Scientist: The target is the plasmid stabilization system protein ParE from an unclassified Imperialibacter: MGDTRTVVWSMESSKRIEEIKDFIRLKWTEKEVGMFLLDLRKFESIVKKFPYAYPSSPSVPEIRRAVISKHNSVVYQIDDNTVRVLTVFDNLKDNE

The starting antibody Fv, numbered sequentially along each chain: VH: EVQLVESGGGLVKPGGSLKLSCTASGFTFSKKYMSWVRQTPEKRLEWVAFISPDGSETYYPDTVKGRFTISRDNAENTLYLQMSSLKSEDTAIYYCARSKGGAADYWGLGTTLTVSS VL: DIQMTQSPSSLSASLGGRVTITCKASQDIYAILAWYQHKPGKGPRLLIHYADELEPGIPSRFSGSGSGRDYSFSISNLEPEDVATYYCLQFHDPVSFGAGTKLELK

Computed backbone of the complex, before any changes:
């Protein structure tokens, strides 16, 4: 069990979420936008209780990467009482 | 108040060894990632090592991997850096730092290592 | 590795003036960037976290901005105690610092 942490979504992560929603709307529908948002809510519920459930960055151990679906990943940072979401991105589209 | 006090710096010949210490106070040391960062004579800052709160995970850049070992004693609130096979390019001020999400939020005053013939 | 190009390497400015320092990353670092002030004989001091979040106790005349690869740090209403060397740090992966900017008074 352990501590439940507050999840804080950075301005950068919010910007990226809106970009992903807009991309989904161009290619698919609001149903798929809803599925993306549900994936984010599921991630949030997990990481609040189990912040270390996802693997760390190889050289910056306090930064973690969660694959939340086949399309998307979340990068977040752990602090004493918080999980700060730093960015959200598309797994297959961006290697740059 | 958070305090980090480094010690153990000195003059060492190339190929030599030295162990740095850092005593921490003012926070729960055992809950924090800790790091060593150095400043070269050219005033460049370089990350040297990270260590997890329980000491079970350590991380190094290629420039020092295999030569430097970070460790900690949580009972004594002390961080260590064991350095071996020292080179002239290791000459620097070495800072003990507390990590906050990968960035250092508190730094000590530093201890100086000079590697010279 | 992520390379940080910090500019300028040095600058001189008048009291009460404004200065701007930039850091450019070799790839997107998603605002995972900090700014430090370093004075001789002291440890570096964290001023700004996550590119634009001022640390507690740091005066509001310090500011940061940027996204992607391009980041800026500014000091408004320059004071004598601002004479220092300033560094950016990206801590996305792996950690790397800018080369520093030495700020002097005219």
């Amino acid at each position: 069990m352990g501590d439940t942490r507050t999840v804080v979504w950075s301005m950068e992560s919010s910007k990226r979420i809106e970009e992903i929603k807009d991309f989904i709307r161009l290619k698919w529908t609001e149903k798929e936008v809803g599925m993306f948002l549900l994936d984010l809510r599921k991630f949030e519920s997990i990481v609040k209780k189990f912040p270390y459930a996802y693997p760390s960055s190889p050289s910056v151990p306090e930064i973690r990467r969660a694959v939340i679906s086949k399309h998307n990943s979340v990068v977040y940072q752990i602090d004493d009482n918080t999980v700060r979401v730093l960015t959200v991105f598309d797994n297959l589209k961006d290697n740059e | 108040e958070v305090q980090l006090v480094e010690s153990g710096g000195g003059l060492v010949k190339p190929g030599g060894s030295l162990k740095l210490s850092c005593t921490a106070s003012g926070f729960t040391f055992s809950k924090k990632y800790m790091s060593w960062v150095r400043q070269t004579p050219e005033k460049r800052l370089e990350w040297v090592a990270f260590i997890s709160p329980d000491g079970s995970e350590t991380y190094y850049p290629d420039t020092v991997k295999g030569r430097f070992t970070i460790s900690r004693d949580n009972a004594e609130n002390t961080l260590y850096l064991q350095m071996s096979s020292l080179k002239s390019e290791d000459t620097a001020i070495y800072y003990c730092a507390r990590s906050k999400g990968g960035a250092a939020d508190y730094w000590g005053l530093g201890t100086t290592l000079t590697v010279s013939s | 590795d992520i390379q940080m190009t910090q500019s300028p390497s040095s600058l001189s400015a008048s009291l009460g003036g404004r200065v701007t320092i930039t850091c450019k990353a070799s790839q997107d670092i998603y605002a995972i960037l900090a700014w430090y002030q370093h004075k001789p004989g002291k440890g570096p001091r964290l001023l700004i976290h996550y590119a634009d979040e001022l640390e507690p106790g740091i005066p509001s005349r310090f500011s940061g901005s940027g996204s992607g690869r391009d980041y800026s740090f500014s000091i408004s209403n320059l004071e004598p105690e601002d004479v220092a060397t300033y560094y950016c740090l990206q801590f996305h992966d792996p950690v790397s610092f800018g080369a520093g900017t030495k700020l002097e008074l005219k």

Colleague: All structures and binding effects here are computed estimates, still needing experimental confirmation.

Scientist: Before I order heavy Ala104Gly, does it hurt binding?

Colleague: No, it's predicted to help, and becomes the current lead. Neither residue at this CDR-H3 position steadily touches the target, but heavy Trp47 now rests against target Ser59. Perhaps glycine lets the loop settle differently.

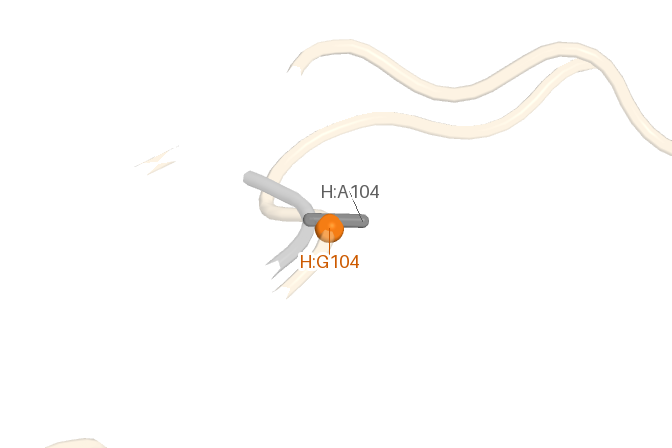
Heavy Ala104Gly, old side chain gray and new orange, with no target residues (blue in close-ups) near enough to draw. Throughout, dashed lines are the polar contacts of just the one model drawn; the text counts only contacts that most of the models share.

Scientist: Does light Glu53Tyr make it bind better?

Colleague: No, predicted binding is worse. The CDR-L2 glutamate forms a salt bridge with target Arg84, while uncharged tyrosine finds no lasting partner.

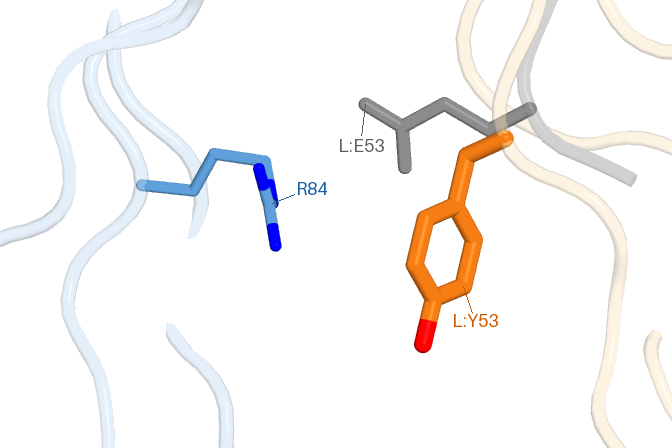
Light Glu53Tyr beside target Arg84.

Scientist: I need something at least as good as the current lead. Does heavy Ser99Gly/Lys100Tyr with light Tyr30Ala/Pro94Arg qualify?

Colleague: No, it's predicted to fall far short, with no reliable binding arrangement. In the lead, heavy Ser99 hydrogen-bonds to target Glu62, and light Tyr30 lies against target Thr87 and hydrogen-bonds to target Asp94. The other two only graze the target. Losing the tyrosine could matter, but four swaps obscure the cause.

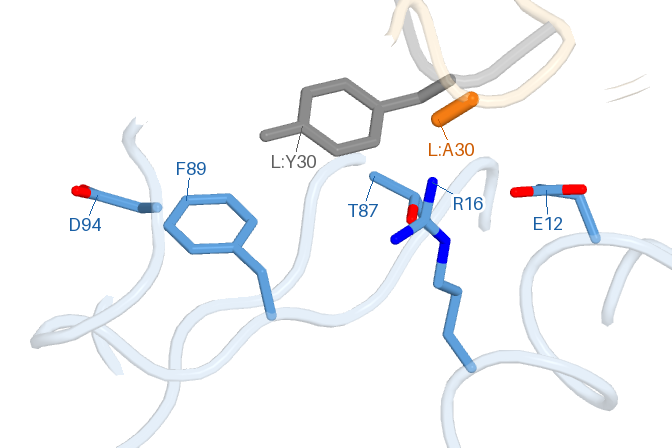
Light Tyr30Ala near target Arg16, Thr87, Phe89 and Asp94.

Scientist: Would heavy Lys32His/Gly102Tyr with light Tyr50Glu/Glu53Tyr hurt?

Colleague: Yes, severely in the prediction, leaving its placement uncertain. Heavy Lys32 and light Glu53 normally form salt bridges with target Asp80 and Arg84, and heavy Gly102's backbone bonds to target Glu62. Light Tyr50 hydrogen-bonds to target Gln77 and covers Arg84 and Leu86. Light Glu53Tyr alone costs less, so the others probably contribute.

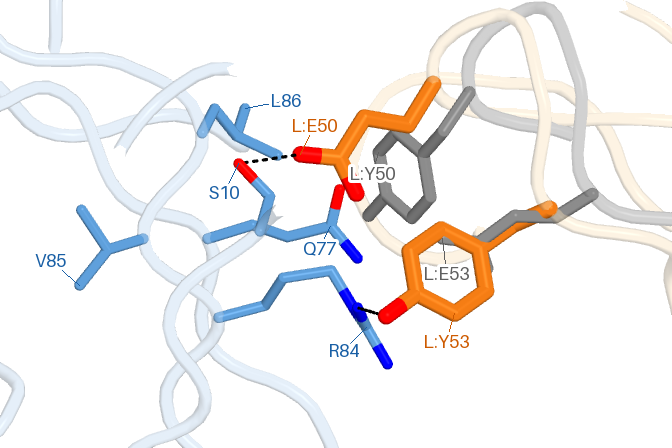
Light Tyr50Glu/Glu53Tyr near target Gln77, Arg84 and Leu86.

Scientist: Does heavy Tyr59Val improve binding?

Colleague: No, predicted binding stays about the same, so the lead stands. This CDR-H2 tyrosine leans on target Pro58 and Pro61, and valine on Ser59 and Pro61. A smaller nonpolar group apparently serves that loop equally well.

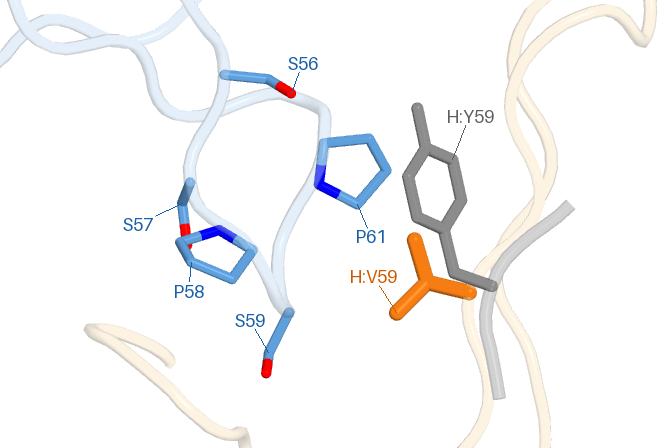
Heavy Tyr59Val beside target Pro58, Ser59 and Pro61.

Scientist: Does heavy Gly102Pro hold up against the current lead?

Colleague: No, it's predicted to be far worse, with no dependable fit. The glycine's backbone hydrogen-bonds to target Glu62. Proline lacks an amide hydrogen and restricts backbone shape, and either could spoil CDR-H3's hold.

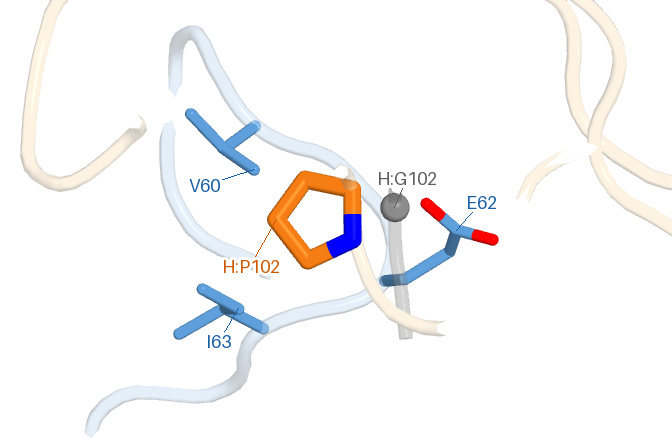
Heavy Gly102Pro near target Val60, Glu62 and Ile63.

Scientist: Before ordering light Tyr50Arg/Phe91Leu, should I expect a loss?

Colleague: No, it's predicted to be essentially neutral, so the lead stays. Arginine keeps the tyrosine's contacts with target Gln77, Arg84 and Leu86. It adds a salt bridge to target Asp79, possibly offset by repulsion from Arg84. Leucine nestles against target Ile63, which phenylalanine only brushes.

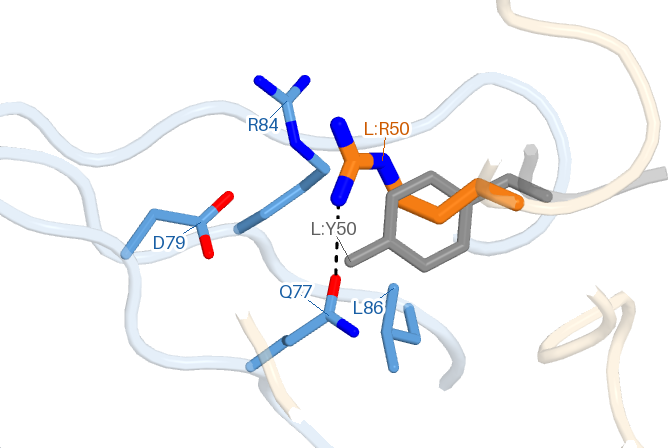
Light Tyr50Arg among target Gln77, Asp79, Arg84 and Leu86.

Scientist: Quick question: does light Phe91Asp bind better?

Colleague: No, far worse by prediction, and the complex can't be placed with confidence. This CDR-L3 phenylalanine only skims target Val60 and Ile63, but both are hydrophobic. Burying a charge beside them is probably costly, whereas leucine preserves the nonpolar character.

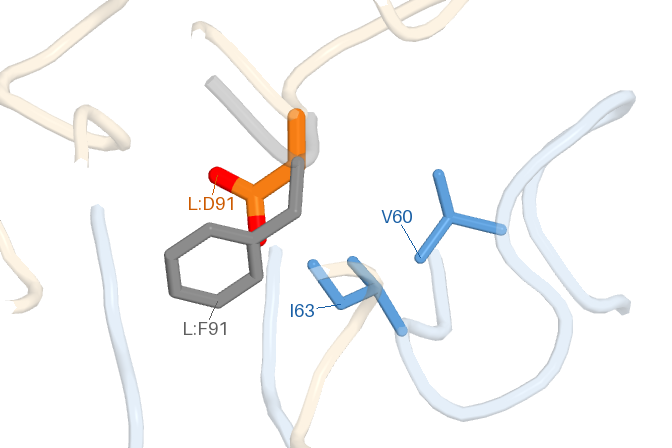
Light Phe91Asp beside target Val60 and Ile63.

Scientist: Is light His92Trp at least as good as the current lead?

Colleague: Yes, it's predicted to match it, without replacing it. Histidine grazes target Ser57, Val60 and Ile63, while the larger ring reaches target Val75 and Phe89. Neighboring light Asp93 loses its packing on target Ser57 and its bond to Ser59's backbone, which may cancel the gain.

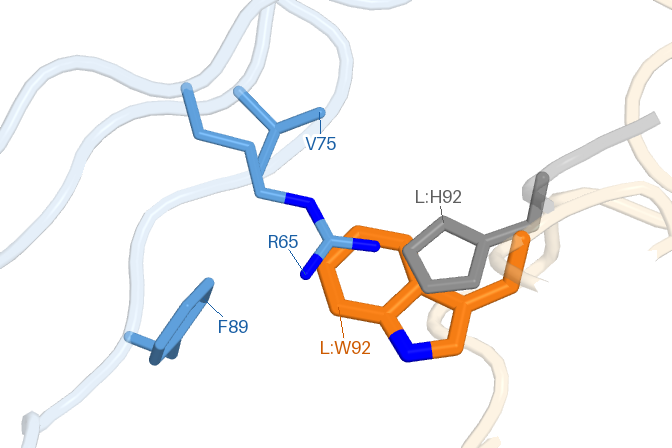
Light His92Trp near target Arg65, Val75 and Phe89.

Scientist: Does heavy Phe50Met/Tyr59His/Ser99His/Gly101Arg hurt?

Colleague: Yes, predicted binding suffers. Heavy Met50 keeps target Pro61 but loses Ser59, while heavy His59 loses Pro61 and bonds to Pro58's backbone. Both CDR-H3 swaps give up hydrogen bonds to target Glu62, and the new arginine lies against target Gln77, near the like-charged Arg84. Several of these changes could contribute.

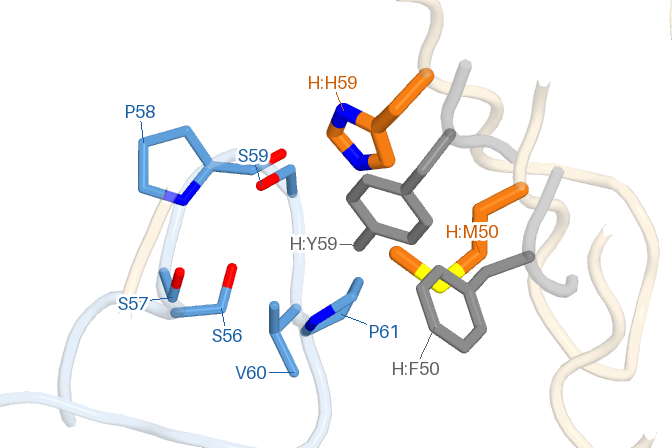
Heavy Phe50Met/Tyr59His along target Pro58, Ser59 and Pro61.

Scientist: Does heavy Tyr59Arg/Ser99Met with light Tyr50Asp/Phe91Asp strengthen binding?

Colleague: No, it's predicted to be much weaker, with no trustworthy docking. It replaces side chains touching target Pro58, Pro61, Glu62 and Gln77. But light Phe91Asp does similar damage alone, so we learn little about the rest.

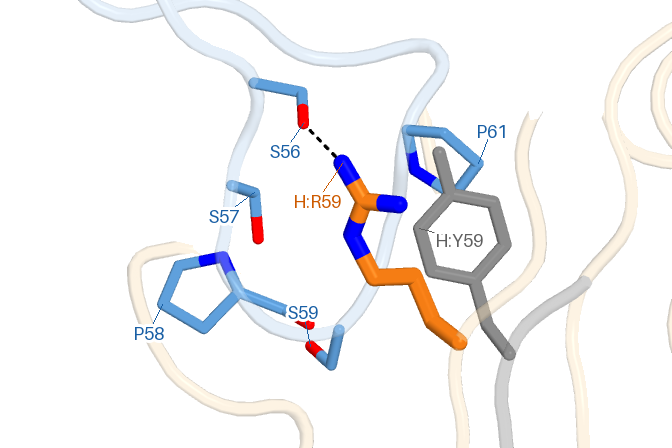
Heavy Tyr59Arg near target Pro58, Ser59 and Pro61.

Scientist: Does light Asp93Leu measure up to the current lead?

Colleague: No, it falls short in the prediction. Aspartate hydrogen-bonds to target Ser57 and Ser59, including the latter's backbone. Leucine's side chain can't, and makes only glancing contact with target Ser57 and Val60. This spot seems to prefer a polar group.

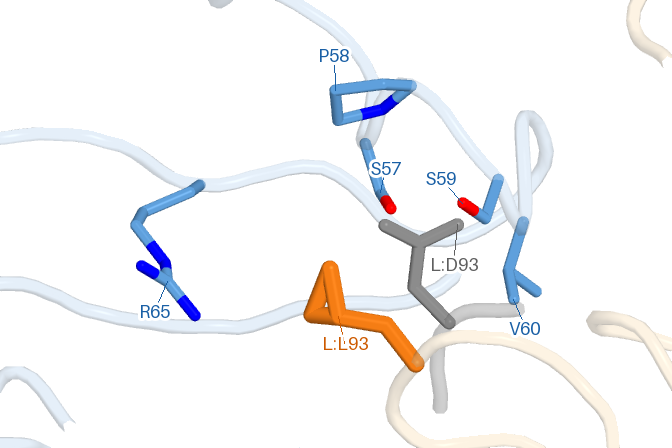
Light Asp93Leu near target Ser57, Ser59 and Val60.

Scientist: Before I order heavy Pro53Ile with light Ile29Val/His92Phe/Asp93Ser, does it cost binding?

Colleague: No, it's predicted to help, and all four carry forward as the current lead. Light Phe92 replaces histidine's faint contacts by lying against target Arg65 and bonding to it through the backbone. Light Ser93 trades the bonds to target Ser57 and Ser59 for one to Arg65. The other two positions have no steady target contact. Engaging that arginine plausibly helps, though no swap is isolated.

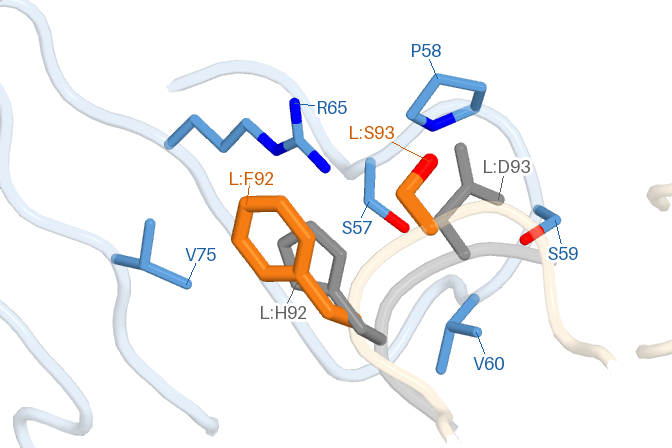
Light His92Phe/Asp93Ser near target Ser57, Ser59 and Arg65.

Scientist: Does light Glu53Phe/Pro94Leu bind better?

Colleague: No, it's predicted to bind worse. Leucine gains packing and a backbone bond with target Ser59, which proline scarcely reaches. But light Ser93 releases target Arg65, and phenylalanine forfeits the salt bridge to target Arg84. That echoes light Glu53Tyr, suggesting the charge matters.

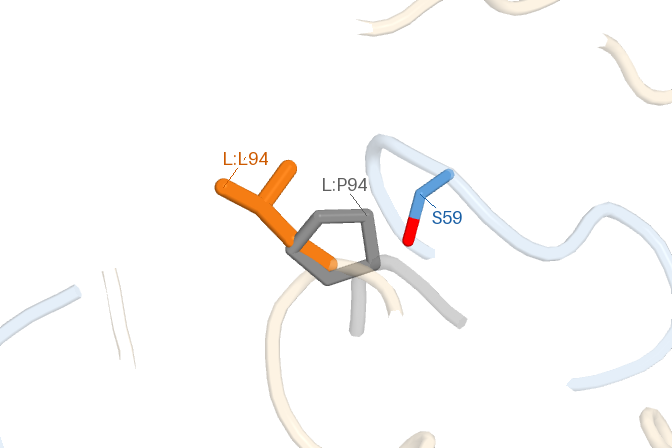
Light Pro94Leu beside target Ser59.

Scientist: Does heavy Lys100Ile with light Tyr50Asn clear the bar?

Colleague: No, it's predicted to trail the lead. Heavy position 100 just brushes target Glu62 either way. The shorter asparagine loses tyrosine's bond to target Gln77 and most contact with Arg84 and Leu86, making it the likelier cause.

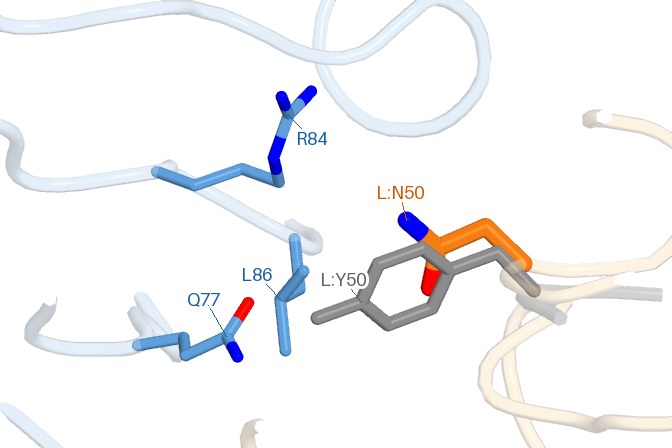
Light Tyr50Asn near target Gln77, Arg84 and Leu86.

Scientist: Would heavy Thr58Ile/Ser99Gly hurt?

Colleague: No, the pair is predicted to help and becomes the current lead. Heavy position 58 has no steady target contact before or after, and glycine gives up serine's hydrogen bond to target Glu62. Heavy Glu57 gains one to target Ser56, perhaps through a loop shift, but the contacts don't say which swap helps.

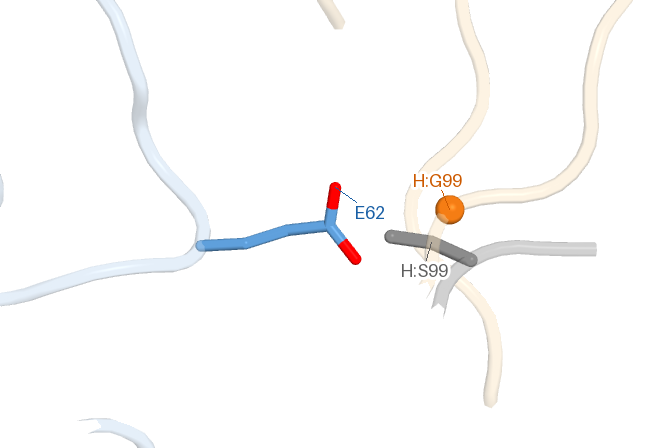
Heavy Ser99Gly beside target Glu62.

Scientist: Does light Tyr50Ile improve binding?

Colleague: No, predicted binding drops. Isoleucine keeps target Leu86 but loses Gln77 and Arg84. Heavy Gly101 and light His49 pick up bonds to Gln77, while light Tyr30 and Phe92 lose packing on target Arg16 and Arg65. Hydrophobicity alone seems insufficient here.

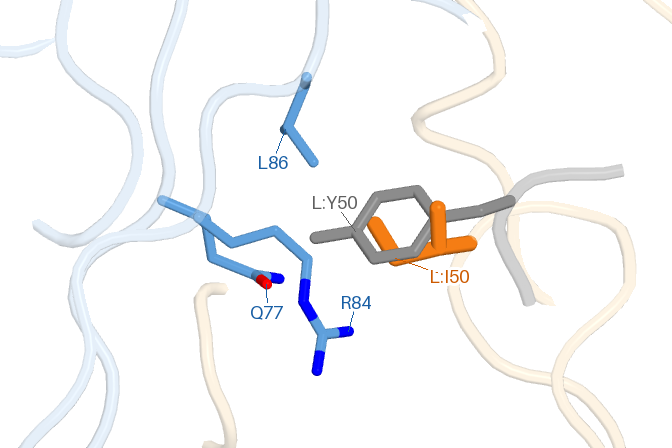
Light Tyr50Ile near target Gln77, Arg84 and Leu86.

Scientist: Which design comes out best overall?

Colleague: The one with heavy Pro53Ile/Thr58Ile/Ser99Gly/Ala104Gly and light Ile29Val/His92Phe/Asp93Ser. It's predicted to bind far better than the start, with moderate confidence in its interface: VH: EVQLVESGGGLVKPGGSLKLSCTASGFTFSKKYMSWVRQTPEKRLEWVAFISIDGSEIYYPDTVKGRFTISRDNAENTLYLQMSSLKSEDTAIYYCARGKGGAGDYWGLGTTLTVSS VL: DIQMTQSPSSLSASLGGRVTITCKASQDVYAILAWYQHKPGKGPRLLIHYADELEPGIPSRFSGSGSGRDYSFSISNLEPEDVATYYCLQFFSPVSFGAGTKLELK

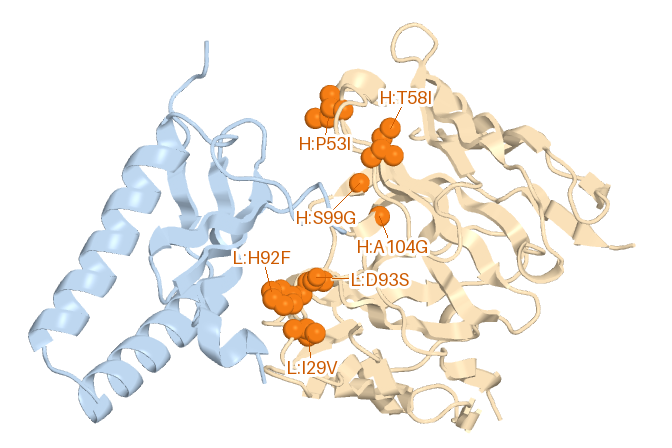
The final complex, target pale blue and binder pale orange, with changed side chains as orange spheres.

Scientist: So what does this target want?

Colleague: On the target loop from Ser56 to Glu62, the predictions favor aromatic packing from heavy Tyr33, Phe50 and Tyr59, though valine serves at 59. Heavy Gly101 and Gly102 hold target Glu62 through their backbones, while heavy Ser99's bond is dispensable.

They also favor acids facing the target's arginines: light Glu53 with Arg84 has the best support, alongside light Asp28 with Arg16 and heavy Glu57 with Arg64. Light position 50 seems to need a long side chain that bonds to target Gln77 while covering Arg84 and Leu86. In the light chain, keep 91 hydrophobic, 92 aromatic and 93 polar, and retain Tyr30 against target Arg16, Thr87 and Phe89.

Avoid proline at heavy 102, aspartate at light 91, short side chains at light 50, and trading light Glu53 for an aromatic ring.